Client: The target is adenosylmethionine decarboxylase from a Candidatus Woesearchaeota archaeon: MEGSHLVGYIQVGKGVDLSSVGAVRSMGKSVCGEAGFRVVSEHHYKFSKPDGITFCFILAESHMVVHTWPEERKLFFDVFSCHRRINSKKMLLILSRNFGGSVKKAAGMRY

The starting nanobody is: QVQLQESGGGLVQPGGSLRLSCAASGSTFNIASMGWYRQDPGKGRELVALILNSGITNYAGSVKGRFTISRDNAKNTVYLEMSSLKPEDTAVYYCNARKVTEGGELAEFWGQGTQVTVSS

This is the structural model for those sequences.
């Protein structure tokens, strides 16, 4: 069984909504759909002071978690897959397109 | 690059309607968002409406319920339907596109702007 982990953050374009739970959910669901991940459950927490959302997508044999910092226009991501090797380059493009930003830092690990 | 061509601006009376169009051409794959921003004299560009590749939209509070952004993916064109126009909507409207490059950077492109004037 091979697992892979991809973590990092995106600098998100001005005007993309990082403060609405619904918007963050929809962007995350769009990432999962394009990446071929099947979402089996979702959990989130909305923070105040500072404003931000942690949104957790439990995938069939993995997860994706995002955490937003709206004041800094940043989105941190954590993508883990137990079942297959993540193509990091492709995954980073999917993340950038669907969250509307540039990946500024990313690191991968394989198990 | 991406070239953006705007059209549809003009003079309209309060309460009137306009439709802005922005056609993207050139290397248009991997566009992450398109949108409209407006600029009053002496101020920075402010969000009007934005649409992500996924179809998710965001609007400035001042235009919500009056303006609608939409995208025709086949034509790489974004539209702004503006209704119930007010004198406060008078501005130069700029089309914006953001594209993810092969290197993972976000490249930003702007149109030349189209004037919208709401005057009685």
């Amino acid at each position: 069984m091979e697992g892979s982990h991809l973590v990092g953050y995106i600098q998100v374009g001005k005007g993309v909504d990082l403060s609405s739970v619904g918007a963050v959910r929809s962007m995350g669901k769009s990432v999962c759909g394009e990446a071929g991940f099947r979402v089996v459950s979702e959990h989130h927490y909305k923070f105040s002071k500072p404003d931000g959302i942690t949104f957790c997508f439990i995938l069939a044999e993995s997860h994706m978690v995002v955490h937003t910092w709206p004041e800094e226009r940043k989105l941190f991501f954590d993508v883990f897959s137990c079942h297959r090797r993540i193509n990091s380059k492709k995954m980073l493009l999917i993340l950038s397109r669907n969250f509307g930003g540039s990946v500024k830092k990313a690191a991968g690990m394989r198990y | 690059q991406v070239q953006l061509q705007e059209s549809g601006g003009g003079l309209v009376q309060p309460g009137g309607s306009l439709r802005l169009s922005c056609a993207a051409s050139g290397s248009t794959f991997n566009i992450a968002s398109m949108g409209w921003y407006r600029q009053d004299p002496g101020k920075g560009r402010e969000l009007v409406a934005l649409i992500l590749n996924s179809g998710i939209t965001n609007y400035a509070g001042s235009v919500k319920g009056r303006f609608t952004i939409s995208r025709d993916n086949a034509k790489n064109t974004v539209y702004l339907e503006m209704s119930s126009l007010k004198p406060e909507d008078t501005a130069v409207y700029y089309c914006n596109a953001r594209k993810v490059t092969e290197g993972g950077e976000l490249a930003e492109f702007w149109g030349q702007g189209t004037q919208v004037t709401v005057s009685s």

Consultant: All the structures and binding effects we discuss come from computation, not measurement.

Client: Numbering sequentially along each chain, what does glutamine in place of the binder's Leu52, in CDR2, do?

Consultant: The calculation strongly disfavors it. Leucine rests against the target's Val16 and Met27. Glutamine keeps Val16 and hydrogen-bonds to the target's Asn98 backbone, but loses Met27. The binder's Tyr37 and Arg98 also lose contacts with the target's Lys14, which may add to the cost.

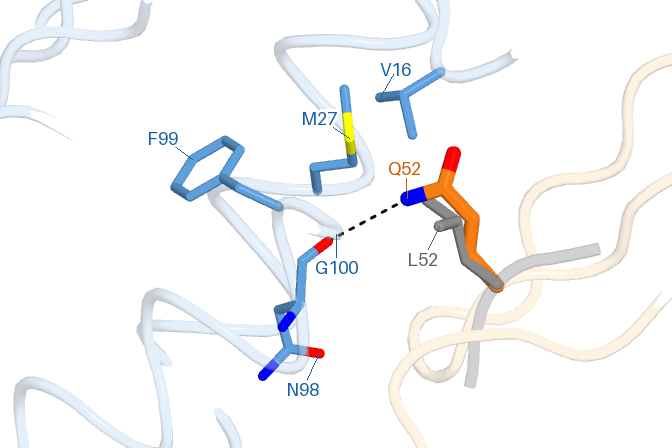
Glutamine (orange) in place of Leu52 (gray), with the target's Val16, Met27 and Asn98 in blue. The close-ups each come from a single predicted structure, whose polar contacts are dashed; only those that persist from model to model count as bonds in the text.

Client: What about valine in place of Ile56, aspartate in place of Asn58 and phenylalanine in place of Arg98?

Consultant: This candidate is heavily disfavored, with no reliable predicted placement. In the parent, Ile56 lies against the target's Ser26 and Met27, while Asn58 and Arg98 hydrogen-bond to its backbone at Gly15 and Lys14. No single substitution can be blamed.

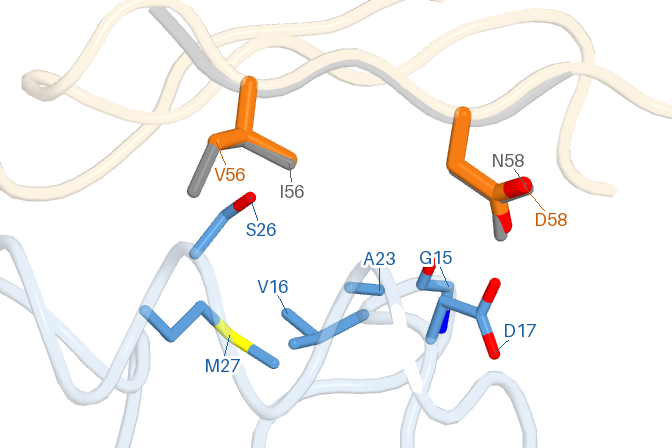
Aspartate in place of Asn58 and valine in place of Ile56, overlaid on the parent's pose near target Gly15, Ser26 and Met27.

Client: And phenylalanine in place of Leu52?

Consultant: The calculation disfavors it sharply and settles on no clear binding arrangement. The ring is still hydrophobic, but may be too bulky for leucine's spot beside the target's Val16 and Met27.

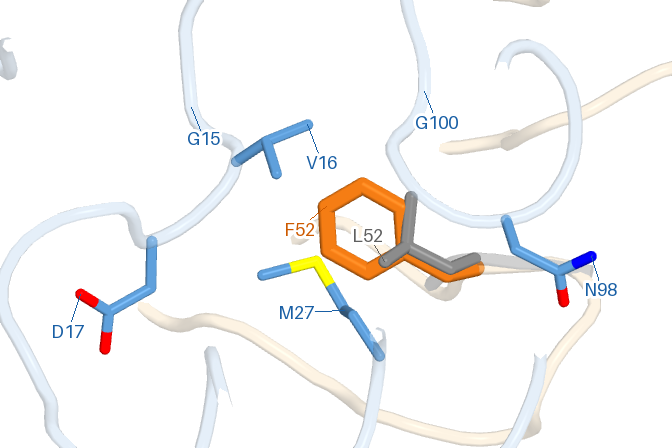
Phenylalanine in place of Leu52, overlaid on the parent's pose near target Val16 and Met27.

Client: How does isoleucine in place of Ala32, in CDR1, fare?

Consultant: It is strongly disfavored. Alanine touches the target's Arg97, and isoleucine reaches Gly100 and Gly101 as well. However, CDR3 contacts rearrange, with the backbone hydrogen bond to target Ser102 passing from the binder's Leu106 to Gly104. The added bulk may displace that loop.

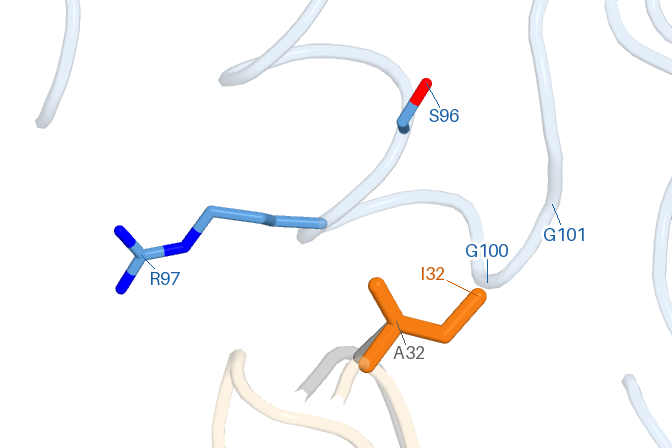
Isoleucine in place of Ala32, with target Arg97, Gly100 and Gly101.

Client: Suppose we put tyrosine in place of Leu52, lysine in place of Asn53 and threonine in place of Asn58?

Consultant: That CDR2 combination is disfavored by a wide margin and cannot be placed reliably. Asn53 only grazes the target's Arg97, but Leu52 supplies hydrophobic contact and Asn58 a hydrogen bond, so disturbing those is a plausible cause.

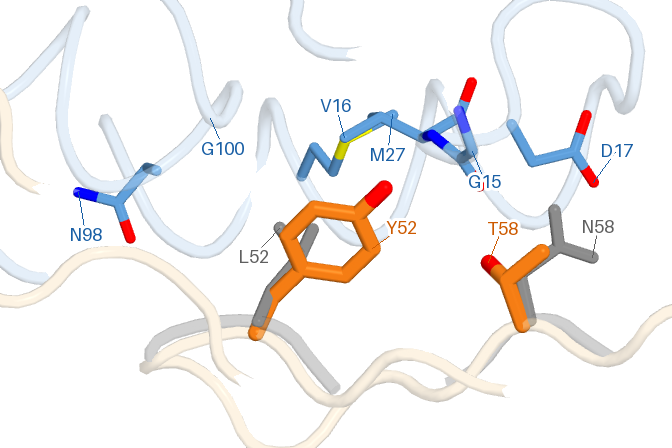
Tyrosine in place of Leu52 and threonine in place of Asn58, overlaid on the parent's pose near target Gly15, Val16 and Met27.

Client: What of isoleucine in place of Leu106, in CDR3?

Consultant: The calculation disfavors it. Both residues touch the target's Gly101 and hydrogen-bond through their backbone to its Ser102, against which isoleucine also packs. The contacts don't explain the decline.

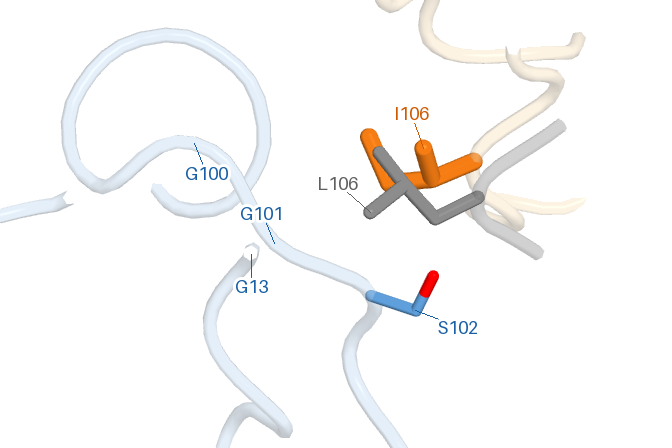
Isoleucine in place of Leu106, with target Gly101 and Ser102.

Client: Next door, tyrosine in place of Glu105?

Consultant: This one is favored by the calculation and becomes the parent. Glutamate's salt bridge to the target's Lys104 goes, and tyrosine only brushes its Ser96 and Ser102. The benefit may be indirect: the binder's Glu46 now pairs with target Lys14, Val100 meets target Leu93, and the Gly104 backbone bonds to target Ser96.

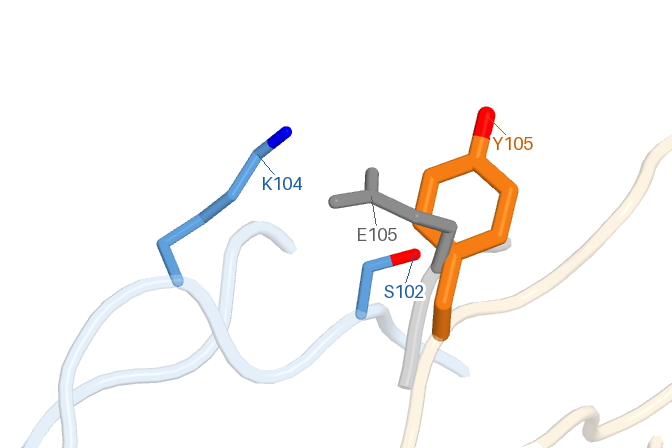
Tyrosine in place of Glu105, with target Ser102 and Lys104.

Client: And tyrosine in place of Arg98, also in CDR3?

Consultant: It is greatly disfavored, and no dependable complex emerges. Arginine lies against the target's Gly13 and hydrogen-bonds to its Lys14 backbone. A rigid ring probably cannot mimic that long, flexible donor.

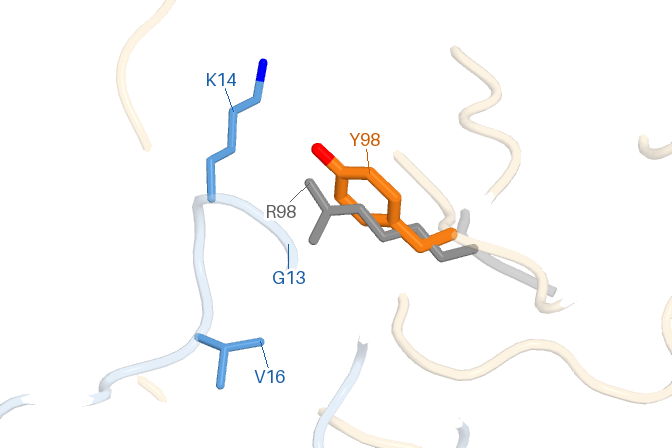
Tyrosine in place of Arg98, with target Gly13 and Lys14.

Client: How about alanine in place of Glu102, glutamate in place of Tyr105 and alanine in place of Leu106?

Consultant: The calculation strongly disfavors the set. It undoes the tyrosine substitution, removes Glu102's salt bridge to target Lys89, and loses Leu106's packing against target Gly100 and Gly101, though the backbone bond to target Ser102 survives. Polar contacts with target Lys14 also disappear, so several causes are possible.

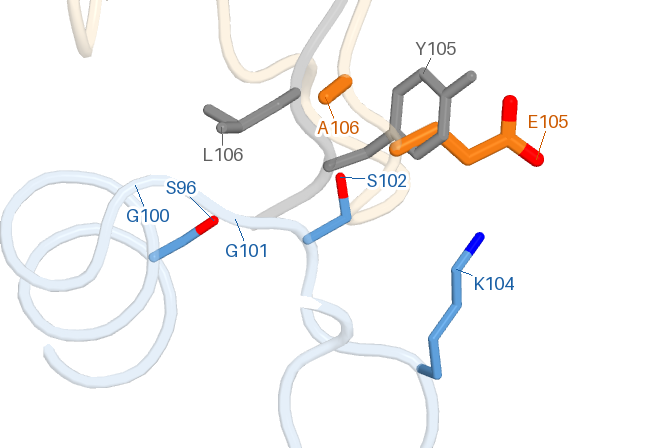
Alanine in place of Leu106 and glutamate in place of Tyr105, with target Gly100, Gly101 and Ser102.

Client: What happens with glutamine in place of Ala32, lysine in place of Val100 and serine in place of Leu106?

Consultant: They are heavily disfavored, leaving the binder's position uncertain. The original nonpolar side chains together cover the target's Leu93, Ser96, Arg97, Gly100 and Gly101. Polar replacements may be costly to bury there, particularly a lysine near that arginine.

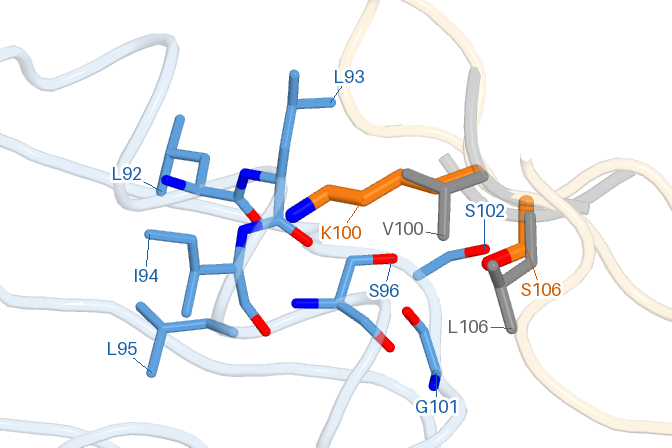
Serine in place of Leu106 and lysine in place of Val100, overlaid on the parent's pose near target Leu93, Ser96 and Gly101.

Client: Histidine in place of Arg98?

Consultant: The calculation disfavors it by a large margin. Histidine, probably too short, makes no lasting target contact. Arginine's bond to target Lys14 goes, as do those from the binder's framework residues Tyr37, Arg45 and Glu46.

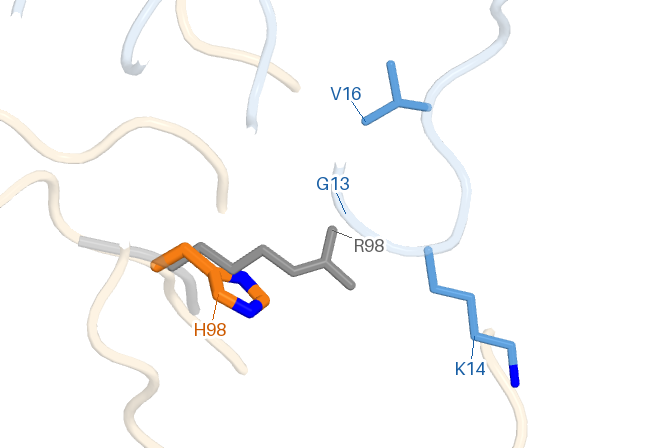
Histidine in place of Arg98, with target Gly13 and Lys14.

Client: And glutamine in place of Arg98?

Consultant: It too is strongly disfavored. Glutamine can donate hydrogen bonds, yet finds no steady partner on the target, and the same Lys14 bonds vanish despite new CDR2 contacts. Arginine seems to hold that target loop near the framework.

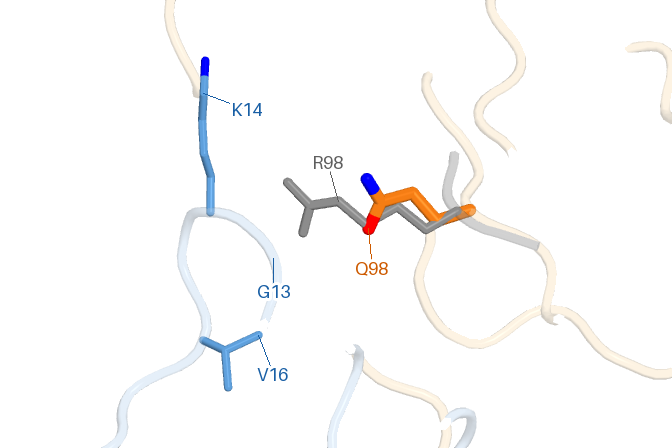
Glutamine in place of Arg98, with target Gly13 and Lys14.

Client: What does glutamine in place of Leu52 do on the present parent?

Consultant: Now the calculation favors it, and it is carried forward. Here leucine packs only against the target's Met27. Glutamine keeps that, adds Val16 and bonds to the target's Asn98 backbone, with no losses elsewhere. This parent differs from the starting design only at position 105, so a CDR3 residue can reverse the verdict on a CDR2 substitution.

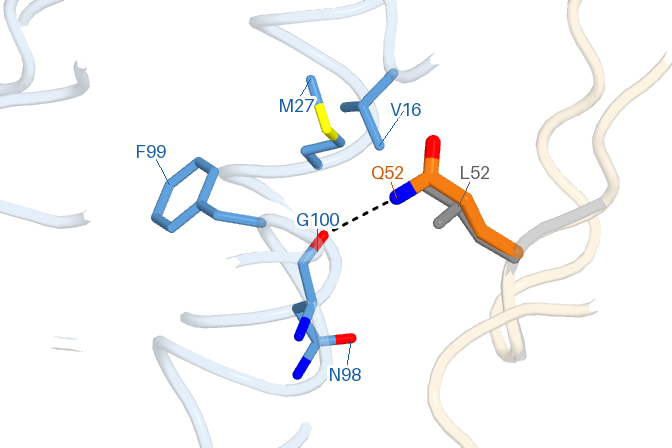
Glutamine in place of Leu52, with target Val16, Met27 and Asn98.

Client: Consider arginine in place of Ile56, tryptophan in place of Tyr105 and arginine in place of Leu106.

Consultant: This candidate is sharply disfavored and has no trustworthy placement. Ile56 and Leu106 provide nonpolar packing, around target Met27 and Gly101 respectively, which charged arginines may disrupt. Tryptophan's share cannot be separated.

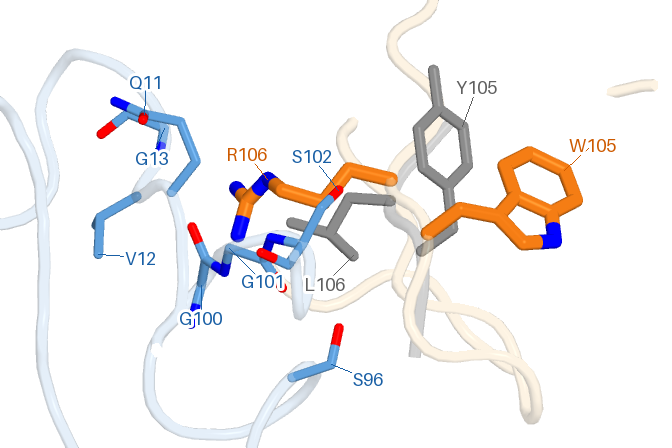
Arginine in place of Leu106 and tryptophan in place of Tyr105, overlaid on the parent's pose near target Gly100, Gly101 and Ser102.

Client: What about alanine in place of Glu102 alone?

Consultant: The calculation is essentially indifferent, so the parent stays. Glutamate has no persistent target contact in this parent, and alanine merely skims the target's Leu93, so little seems to be at stake.

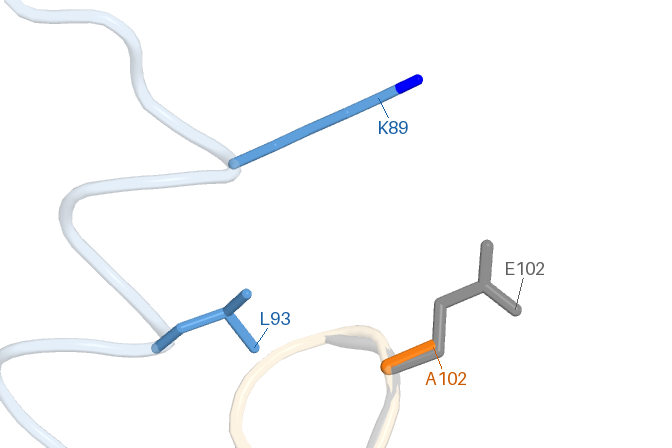
Alanine in place of Glu102, with target Lys89 and Leu93.

Client: How does tryptophan in place of Arg98 fare?

Consultant: It is heavily disfavored by the calculation, which finds no convincing way to seat the binder. The broad, stiff ring probably cannot reproduce arginine's fit against the target's Gly13 or its hydrogen bond to the Lys14 backbone.

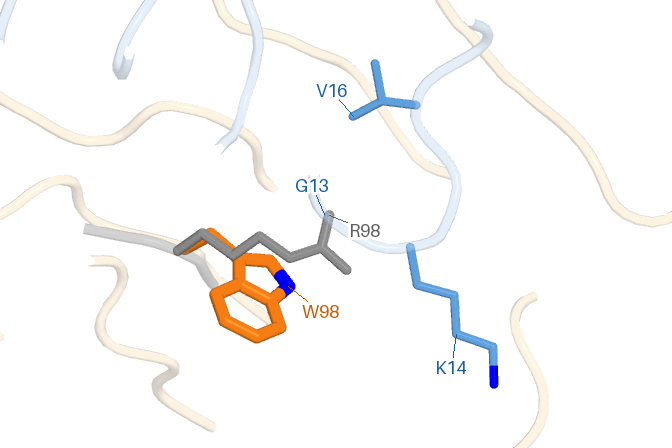
Tryptophan in place of Arg98, with target Gly13 and Lys14.

Client: And valine in place of Asn53, alanine in place of Ser54 and alanine in place of Gly104?

Consultant: Together they are favored by the calculation, giving a new parent. Ala104 keeps glycine's backbone bonds to the target's Ser96 and Val103, and adds packing against its hydrophobic Leu92, Leu93 and Val103. Val53 retains target Arg97 and adds Asn98, while position 54 still hardly meets target Ser30. The extra packing may outweigh lost framework hydrogen bonds to target Lys14, but no substitution can take sole credit.

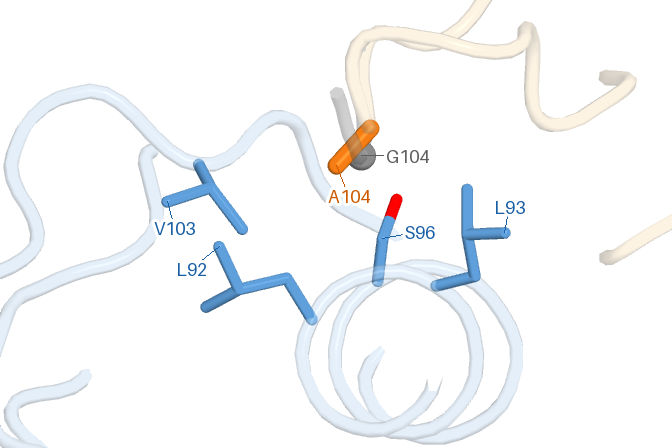
Alanine in place of Gly104, with target Leu92, Leu93, Ser96 and Val103.

Client: What about tyrosine in place of Leu106?

Consultant: The calculation strongly disfavors it. Tyrosine keeps the contact with target Gly101 and the backbone bond to Ser102, and trades packing on Gly100 for Gly13 and Ser102. Framework hydrogen bonds to target Lys14 return, but the binder's Ile31 loses its bond to target Arg97, and Val100 leaves target Leu93. The larger ring may tilt the binder away from that helix.

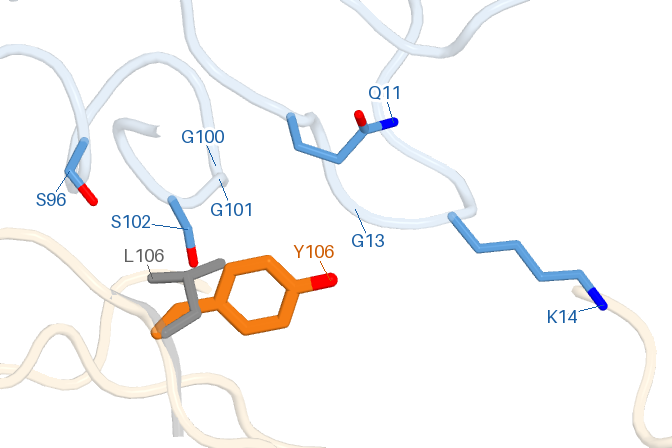
Tyrosine in place of Leu106, with target Gly13, Gly100, Gly101 and Ser102.

Client: And arginine in place of Asn58?

Consultant: It is disfavored by a wide margin, with no well-defined complex. Asparagine hydrogen-bonds to the target's Gly15 backbone, and the much longer, charged arginine probably cannot match that geometry.

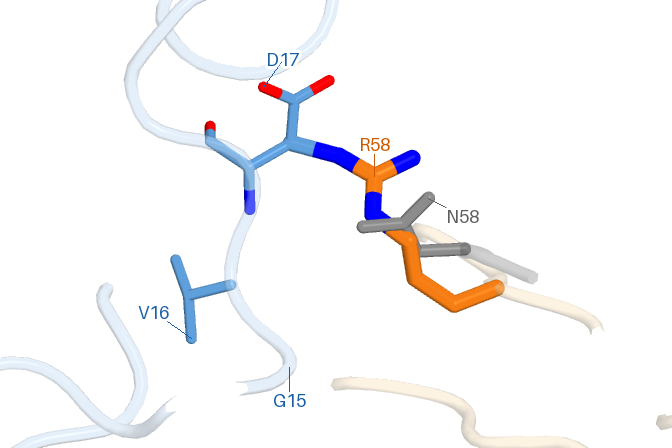
Arginine in place of Asn58, with target Gly15, Val16 and Asp17.

Client: Which design comes out best overall?

Consultant: The one carrying Gln52, Val53, Ala54, Ala104 and Tyr105. The calculation strongly favors it over the start and predicts its interface with confidence. Its sequence is: QVQLQESGGGLVQPGGSLRLSCAASGSTFNIASMGWYRQDPGKGRELVALIQVAGITNYAGSVKGRFTISRDNAKNTVYLEMSSLKPEDTAVYYCNARKVTEGAYLAEFWGQGTQVTVSS

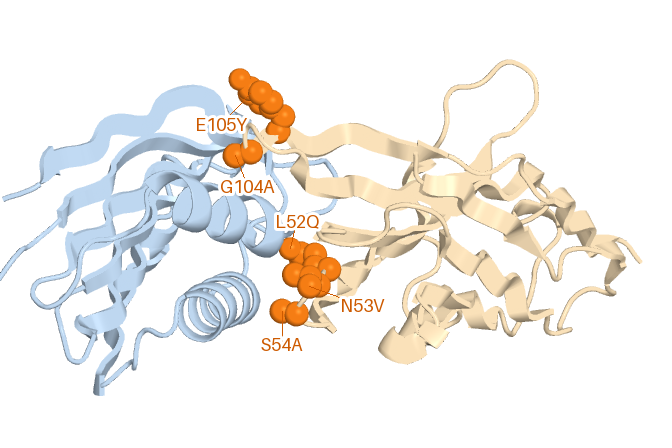
The whole final complex, with the target in pale blue, the binder in pale orange and the side chains that differ from the start as orange spheres.

Client: So what does this target want from a binder?

Consultant: The predictions favor hydrogen bonds to its backbone, surrounded by compact nonpolar packing. The binder's Arg98 and Asn58 hold the target loop at Lys14 and Gly15, and every candidate replacing either is strongly disfavored. In CDR3, the preferred design sets Val100 and a small Ala104 against the target helix around Leu93, and Leu106 over target Gly100 and Gly101, where even isoleucine does worse. Tyrosine is favored over glutamate at 105, despite the lost salt bridge.

In CDR2, the favored arrangement has Ile56 against target Met27, Val53 against target Arg97, and Gln52 bonding to the target's Asn98 backbone, though that glutamine helps only once Tyr105 is present. The predictions argue against rings at binder positions 52, 98 and 106, extra bulk at 32 and, less certainly because they appear only in combinations, charged side chains at 56, 100 and 106.